Mutating a minibinder against a Nocardioidaceae acyl-CoA thioester hydrolase

The target is an acyl-CoA thioester hydrolase from Nocardioidaceae.

Target sequence: MMYAVRALPDFAEVTQLVAAPRRRVPGELADGNGHMNVRHYLAILDDAEWTTFDAFDAGSAAAEAGTGGMFALEQLLTYRHEVLVGAEVQVHLRLLEHDGRMLHLVSYLVDHTHDRVAASMESLEAYVDHGTRRISPFPDRAVRELDRIVAAHAALDWRPELSGAIALPPRRSS

Starting binder sequence: GDIDLTIHIVRDEGGTLVITLRNGDRVVPVRVIFTDDPDIVRVETPDGTRDVPVDQLLDYLEELMRS

This is the structural model for those sequences.
């Protein structure tokens, strides 16, 4: 079975979403043609998610403290446009849904040099407690921030096309 | 330029990565198995098996999609 996203959202739609800081594509990320190598799209997207999770007590600071952190269970990356060395890029994140332990989201790599969405990463992320090494409830602050952002994003008048491959596990009837 | 690549990565319970690479209509199934050396992974494709440095894995996957 092949999962795919056929269309990425427009630049104007994506830039409504929460964002990590802008950054410039340095020369060392280039392939031999002056374009950013495919592996670096993932690295930039992952760094932005990590930065965003840090704001929720679930990122770098929590990992350094040995408390816990986010772990990707499933990722689907969609590449649409080459990104040049020297381009100004930014990652925006659409938080779709969480169940208190796992988060379904899409990260978008925006190319501000060409005003377009160059790539996306749809993912299922889980919070892992480092002491138990098990998927565990998000920290309380994370739950509050995720609830707020998911609601804000759900209120937008557009919806992303999703791959169909990734979903939160079924919840028990309660 | 325009590109049409998809990489789908699923981490199984044993830590093996089950990967589907798509370039347009071309699809390559891949399995990535972690070895005793934390810097080396074993990559299984329909064409065979190759040991690859972890930090070169995504470059190798891109090569598989383009060849």
């Amino acid at each position: 079975m092949m999962y795919a996203v056929r269309a990425l959202p427009d630049f104007a739609e994506v830039t409504q979403l929460v964002a990590a800081p802008r950054r410039r594509v340095p020369g060392e990320l280039a392939d031999g043609n002056g374009h950013m190598n495919v592996r670096h799209y993932l690295a930039i997207l992952d760094d932005a998610e990590w930065t965003t999770f840090d704001a929720f007590d679930a990122g770098s600071a929590a990992a350094e403290a040995g408390t816990g952190g986010m772990f990707a269970l499933e990722q689907l990356l969609t590449y649409r446009h080459e990104v040049l060395v020297g381009a100004e890029v930014q990652v925006h994140l659409r938080l779709l849904e969480h169940d208190g332990r796992m988060l379904h989201l899409v990260s978008y790599l925006v190319d501000h040099t060409h005003d377009r969405v160059a790539a996306s990463m749809e993912s299922l992320e889980a919070y892992v407690d480092h002491g138990t090494r098990r998927i565990s409830p998000f920290p309380d602050r994370a739950v509050r921030e995720l609830d707020r952002i998911v609601a804000a994003h759900a209120a937008l008048d557009w919806r992303p096309e999703l791959s169909g491959a990734i979903a939160l596990p079924p919840r028990r009837s309660s | 330029g325009d590109i049409d690549l998809t990489i789908h990565i699923v981490r199984d319970e044993g830590g093996t990565l089950v990967i589907t690479l798509r370039n347009g209509d071309r699809v390559v199934p891949v399995r990535v198995i972690f070895t005793d050396d934390p810097d080396i992974v074993r990559v299984e494709t329909p064409d065979g098996t190759r040991d690859v440095p972890v930090d070169q894995l995504l470059d190798y996957l891109e090569e598989l999609m383009r060849s």

All structures and binding effects here are computed predictions, not experimental measurements.

The first step, I3D, sharply reduces predicted binding. In the starting binder, loop residue I3 rests against target Y79, R80 and H81 and forms a backbone hydrogen bond with R80. With aspartate, the binder cannot be placed reliably, suggesting that a short, charged side chain is a poor substitute for that packing.

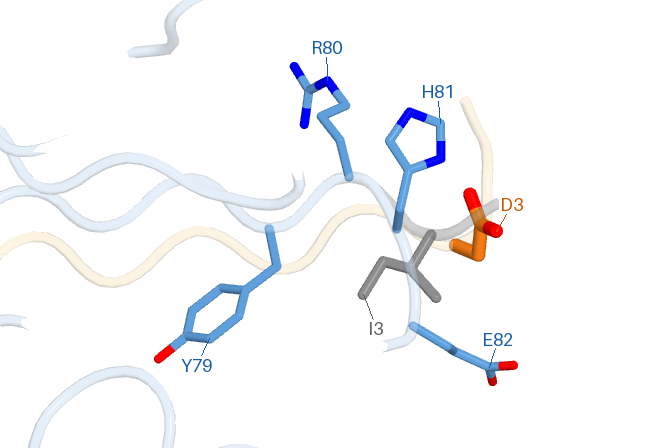
I3D overlaid on the earlier pose, with the old side chain gray, the new one orange, and target Y79, R80, H81 and E82 blue. The close-ups each come from a single predicted structure, whose polar contacts are dashed; the description keeps to bonds found in a majority of the models.

At the same position, I3K leaves predicted binding about unchanged. Lysine keeps the backbone bond and the packing against target Y79 and R80, trading H81 for contact and a salt bridge with E82. Its long hydrocarbon stem probably stands in for isoleucine as aspartate cannot. The starting design remains the current lead.

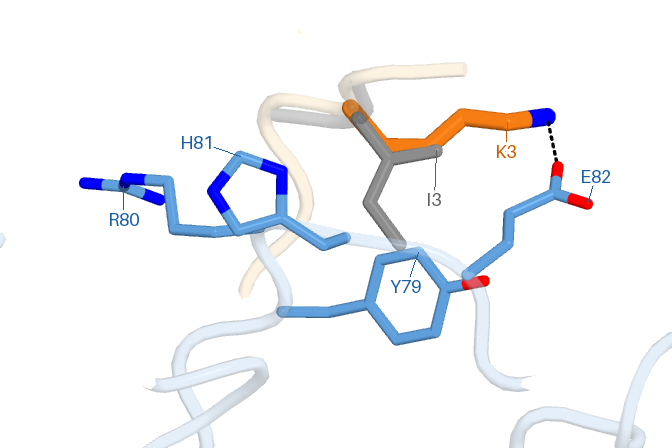
I3K beside target Y79, R80, H81 and E82.

I9K is strongly disfavored by the calculation. Binder I9 lies in the first strand, which pairs with a target strand, and its backbone hydrogen-bonds to target Q75. The lysine variant has no dependable bound arrangement. Losing a β-branched residue, well suited to strands, may undermine the pairing.

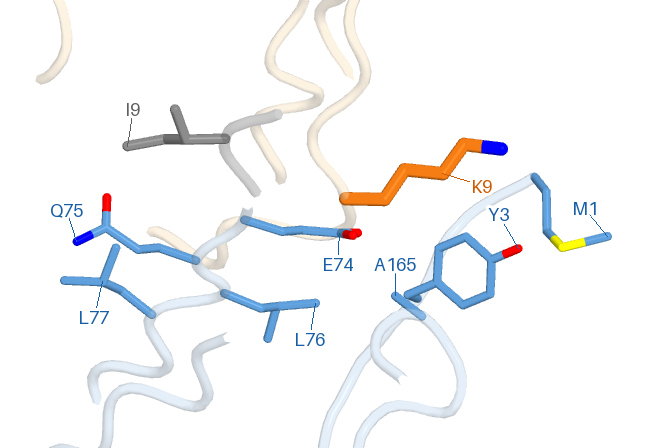
I9K overlaid on the earlier pose, near target E74, Q75, L76 and L77.

With I9Y, computed binding also goes far down. The pairing with target Q75 again gives way to an uncertain placement. Since both lysine and tyrosine fare badly, this position seems to need a compact aliphatic side chain.

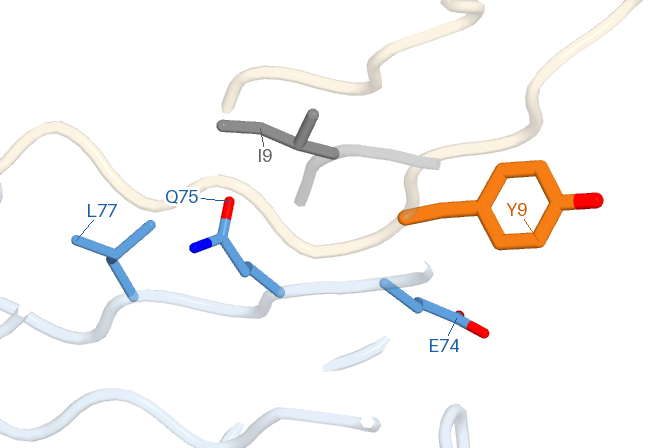
I9Y overlaid on the earlier pose, near target E74, Q75 and L77.

V27F is predicted to impair binding severely. V27, in the binder's third strand, sits against target M2, whereas phenylalanine only grazes M1 and M2. The ring may be too bulky to settle where valine does, so a larger hydrophobic residue need not give more contact.

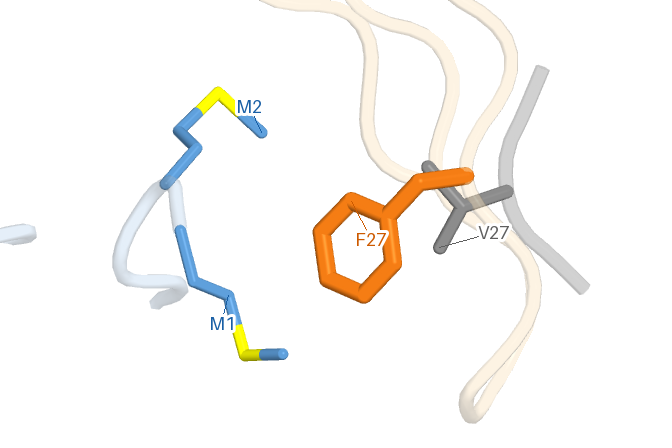
V27F beside target M1 and M2.

H8V greatly reduces predicted binding. In the binder's first strand, H8 touches target Y3, E74 and L76 and hydrogen-bonds to E74. Valine retains only L76. New contacts from binder L5 to target V38 and binder E62 to target R39 do not compensate, so histidine's reach and polar ring probably matter more than valine's preference for strands.

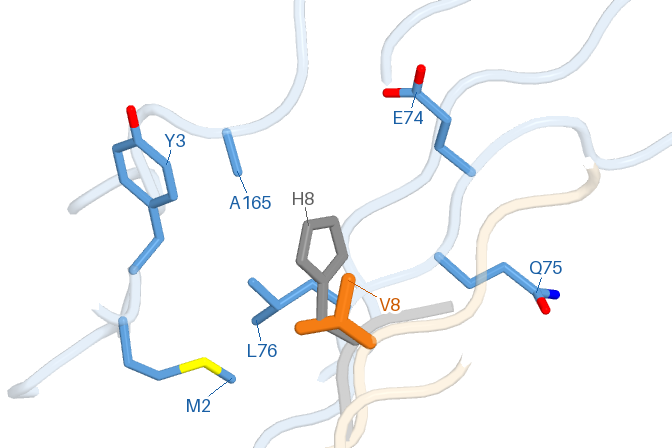
H8V with target Y3, E74 and L76.

The next step, R11N, is favored by the calculation. Binder R11, farther along the first strand, lies against target F71 and shares a backbone hydrogen bond with L73. Asparagine keeps both and adds packing against L73, perhaps because the shorter, neutral side chain fits more closely beside these hydrophobic residues. This variant becomes the current lead.

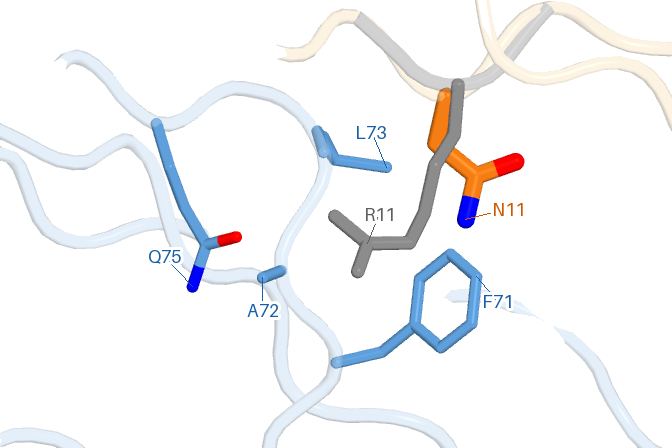
R11N with target F71, A72 and L73.

Computed binding goes down with V10E. Binder V10 leans on target E74, and glutamate keeps that contact but brings two negative charges together. Repulsion is the likely cost, and binder N11 also loses its packing on target L73. Polar contacts gained by binder G1 and E62 do not make up the difference.

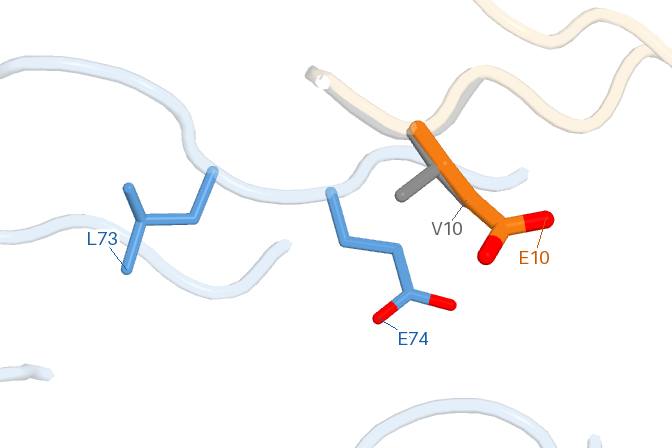
V10E beside target L73 and E74.

The opposite charge, V10R, leaves predicted binding essentially level. Arginine touches target E74 as valine does, without forming a salt bridge, while binder L58 and E62 lose their packing on target L42 and V38, respectively. A complementary charge nearby is no guarantee of a gain, and V10 stays.

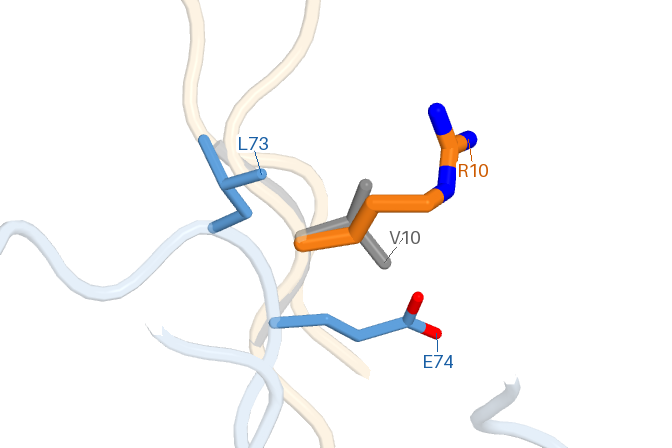
V10R beside target L73 and E74.

I7E is heavily disfavored by the calculation. Binder I7, in the middle of the pairing strand, makes a backbone hydrogen bond to target L77 and nestles against L77 and Y79. Glutamate yields no trustworthy model of the complex, plausibly because burying a charge on this hydrophobic patch is costly.

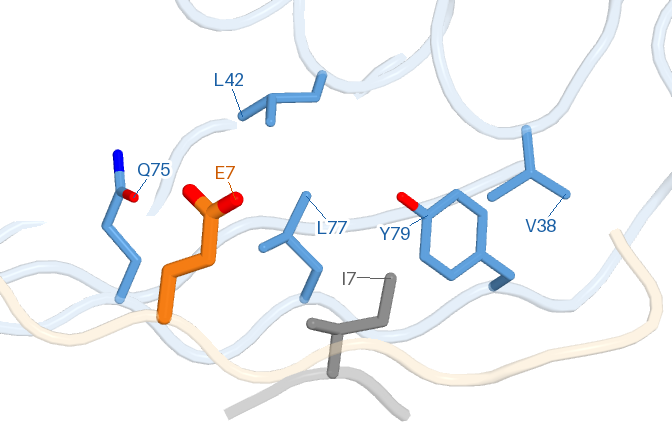
I7E overlaid on the earlier pose, near target V38, L42, L77 and Y79.

I3L is predicted to improve binding. In the current lead, I3 contacts target Y79, R80, H81 and E82, and leucine keeps all of these along with the backbone bond to R80. Elsewhere, binder E62 gains a hydrogen bond to the backbone of target V38. The local contacts do not explain the gain, though leucine's shape may fit better. The current lead now carries I3L+R11N.

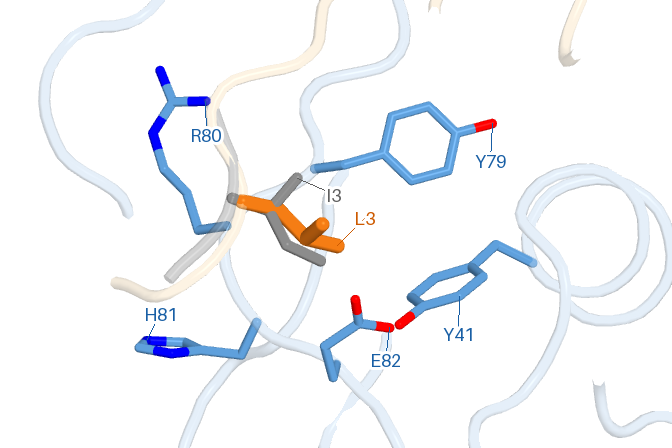
I3L with target Y79, R80, H81 and E82.

Predicted binding is reduced by R22V. In the current lead, R22 of the second strand has no persistent contact with the target. Valine picks up target M2, but binder L58 loses target L42. That may be a poor exchange, although the contacts do not show how the two changes are linked.

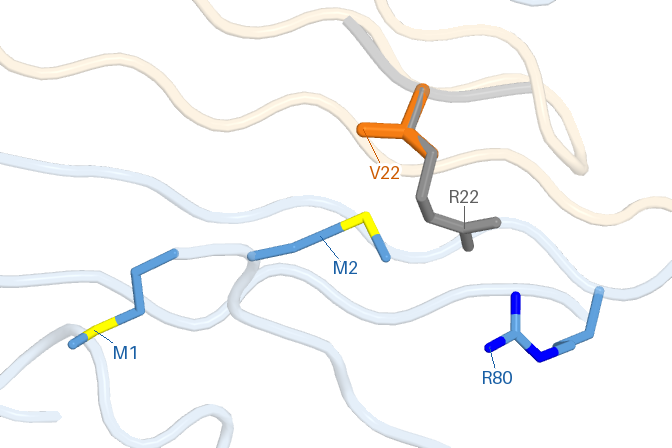
R22V with target M1, M2 and R80.

L58F makes little difference to computed binding. From the binder's helix, either side chain lies against target R39 and L42, so there appears to be room for a ring. Binder G1 gains a backbone bond to target E82, while binder D59 and E62 each give up a contact. L58 is retained.

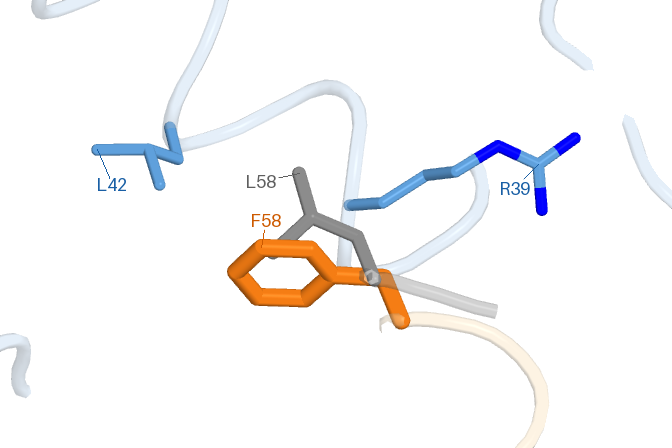
L58F beside target R39 and L42.

With E62L, predicted binding is again about unchanged. Binder E62, also in the helix, touches target V38 and hydrogen-bonds to its backbone. Leucine cannot make that bond but contacts both V38 and R39, so added packing may offset the loss. The mutation is not carried forward.

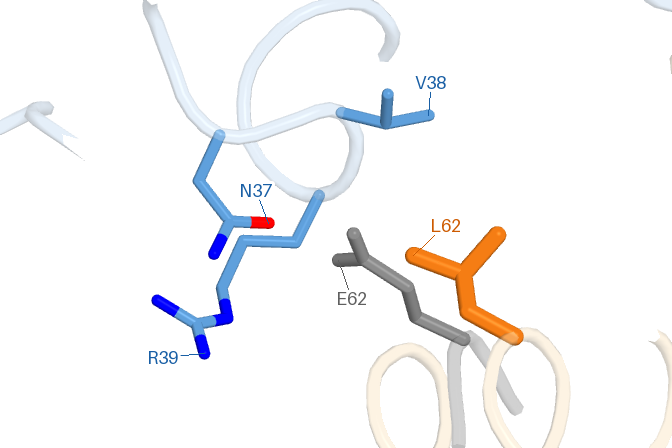
E62L with target N37, V38 and R39.

I7M is neither favored nor disfavored by the calculation. Methionine preserves the backbone bond and packing with target L77 but loses Y79, while binder G1 gains a backbone bond to target E82. Set beside I7E, this suggests that hydrophobic character matters more here than exact shape. The current lead keeps I7.

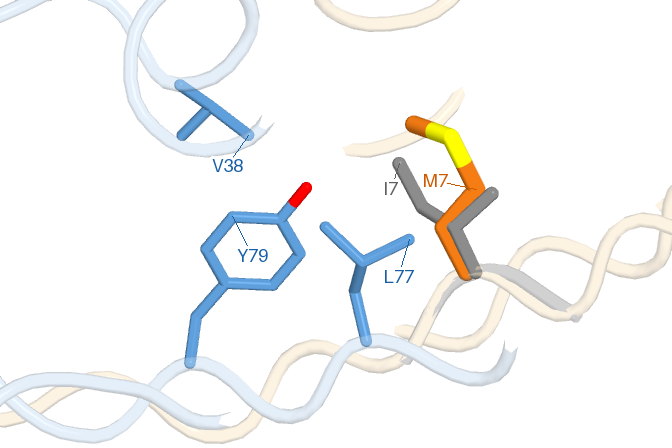
I7M with target V38, L77 and Y79.

Computed binding goes down steeply with L3G. Where binder L3 spans target Y79 through E82, glycine only brushes Y79 and R80, and the backbone bond to R80 is gone. Binder T6 also shifts from target L76 to T78, and binder E62 loses its bond to target V38. A substantial side chain probably anchors this end of the pairing strand.

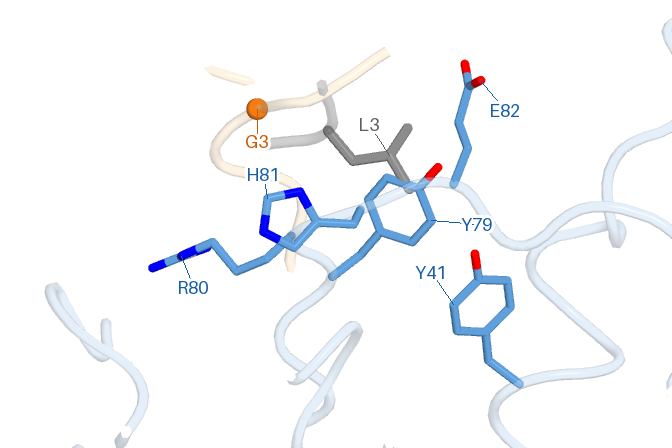
L3G with target Y79, R80, H81 and E82.

G1H leaves predicted binding much as it is. At the binder's N-terminus, glycine hardly reaches target H81, whereas histidine rests on target E82. A contact at a presumably mobile chain end seems to add little, and the mutation is not kept.

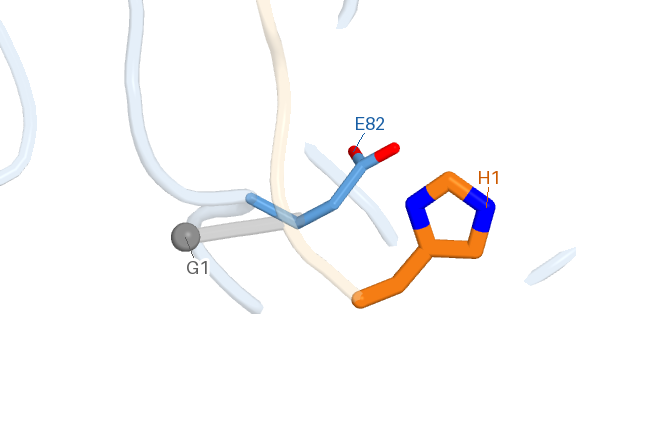
G1H beside target E82, with the old binder overlaid on the new pose.

The best design overall is I3L+R11N, with a confidently modelled interface and predicted binding greatly improved over the start.

Final binder sequence: GDLDLTIHIVNDEGGTLVITLRNGDRVVPVRVIFTDDPDIVRVETPDGTRDVPVDQLLDYLEELMRS

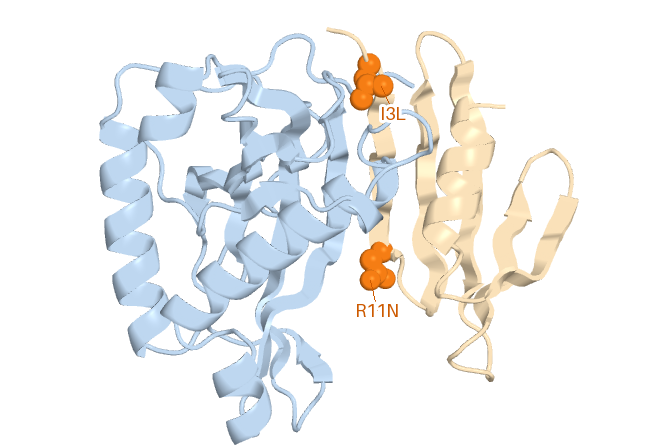
The final complex, with the target pale blue, the binder pale orange and the side chains changed by I3L+R11N as orange spheres.

The predictions favor a binder whose first strand and preceding loop pair, backbone to backbone, with target L73 through R80. Binder position 3 needs enough hydrocarbon to cover the target's Y79 to E82 segment: leucine does best, and isoleucine and lysine are workable. Position 7 suits a hydrophobic residue such as isoleucine or methionine, position 8 a histidine that can bond to target E74, and position 9 an isoleucine. Position 10 accepts valine or arginine, and at position 11 asparagine is preferred to arginine beside target F71 and L73. The binder's helix adds contacts with target V38, R39 and L42, including a salt bridge from binder D59, and tolerates phenylalanine at 58 or leucine at 62.

The calculations argue against aspartate or glycine at binder position 3, glutamate at 7 or 10, valine at 8 or 22, lysine or tyrosine at 9, and phenylalanine at 27. Most of the large predicted losses fall along the paired segment, so its backbone bonds and the side chains around them are the first things to preserve.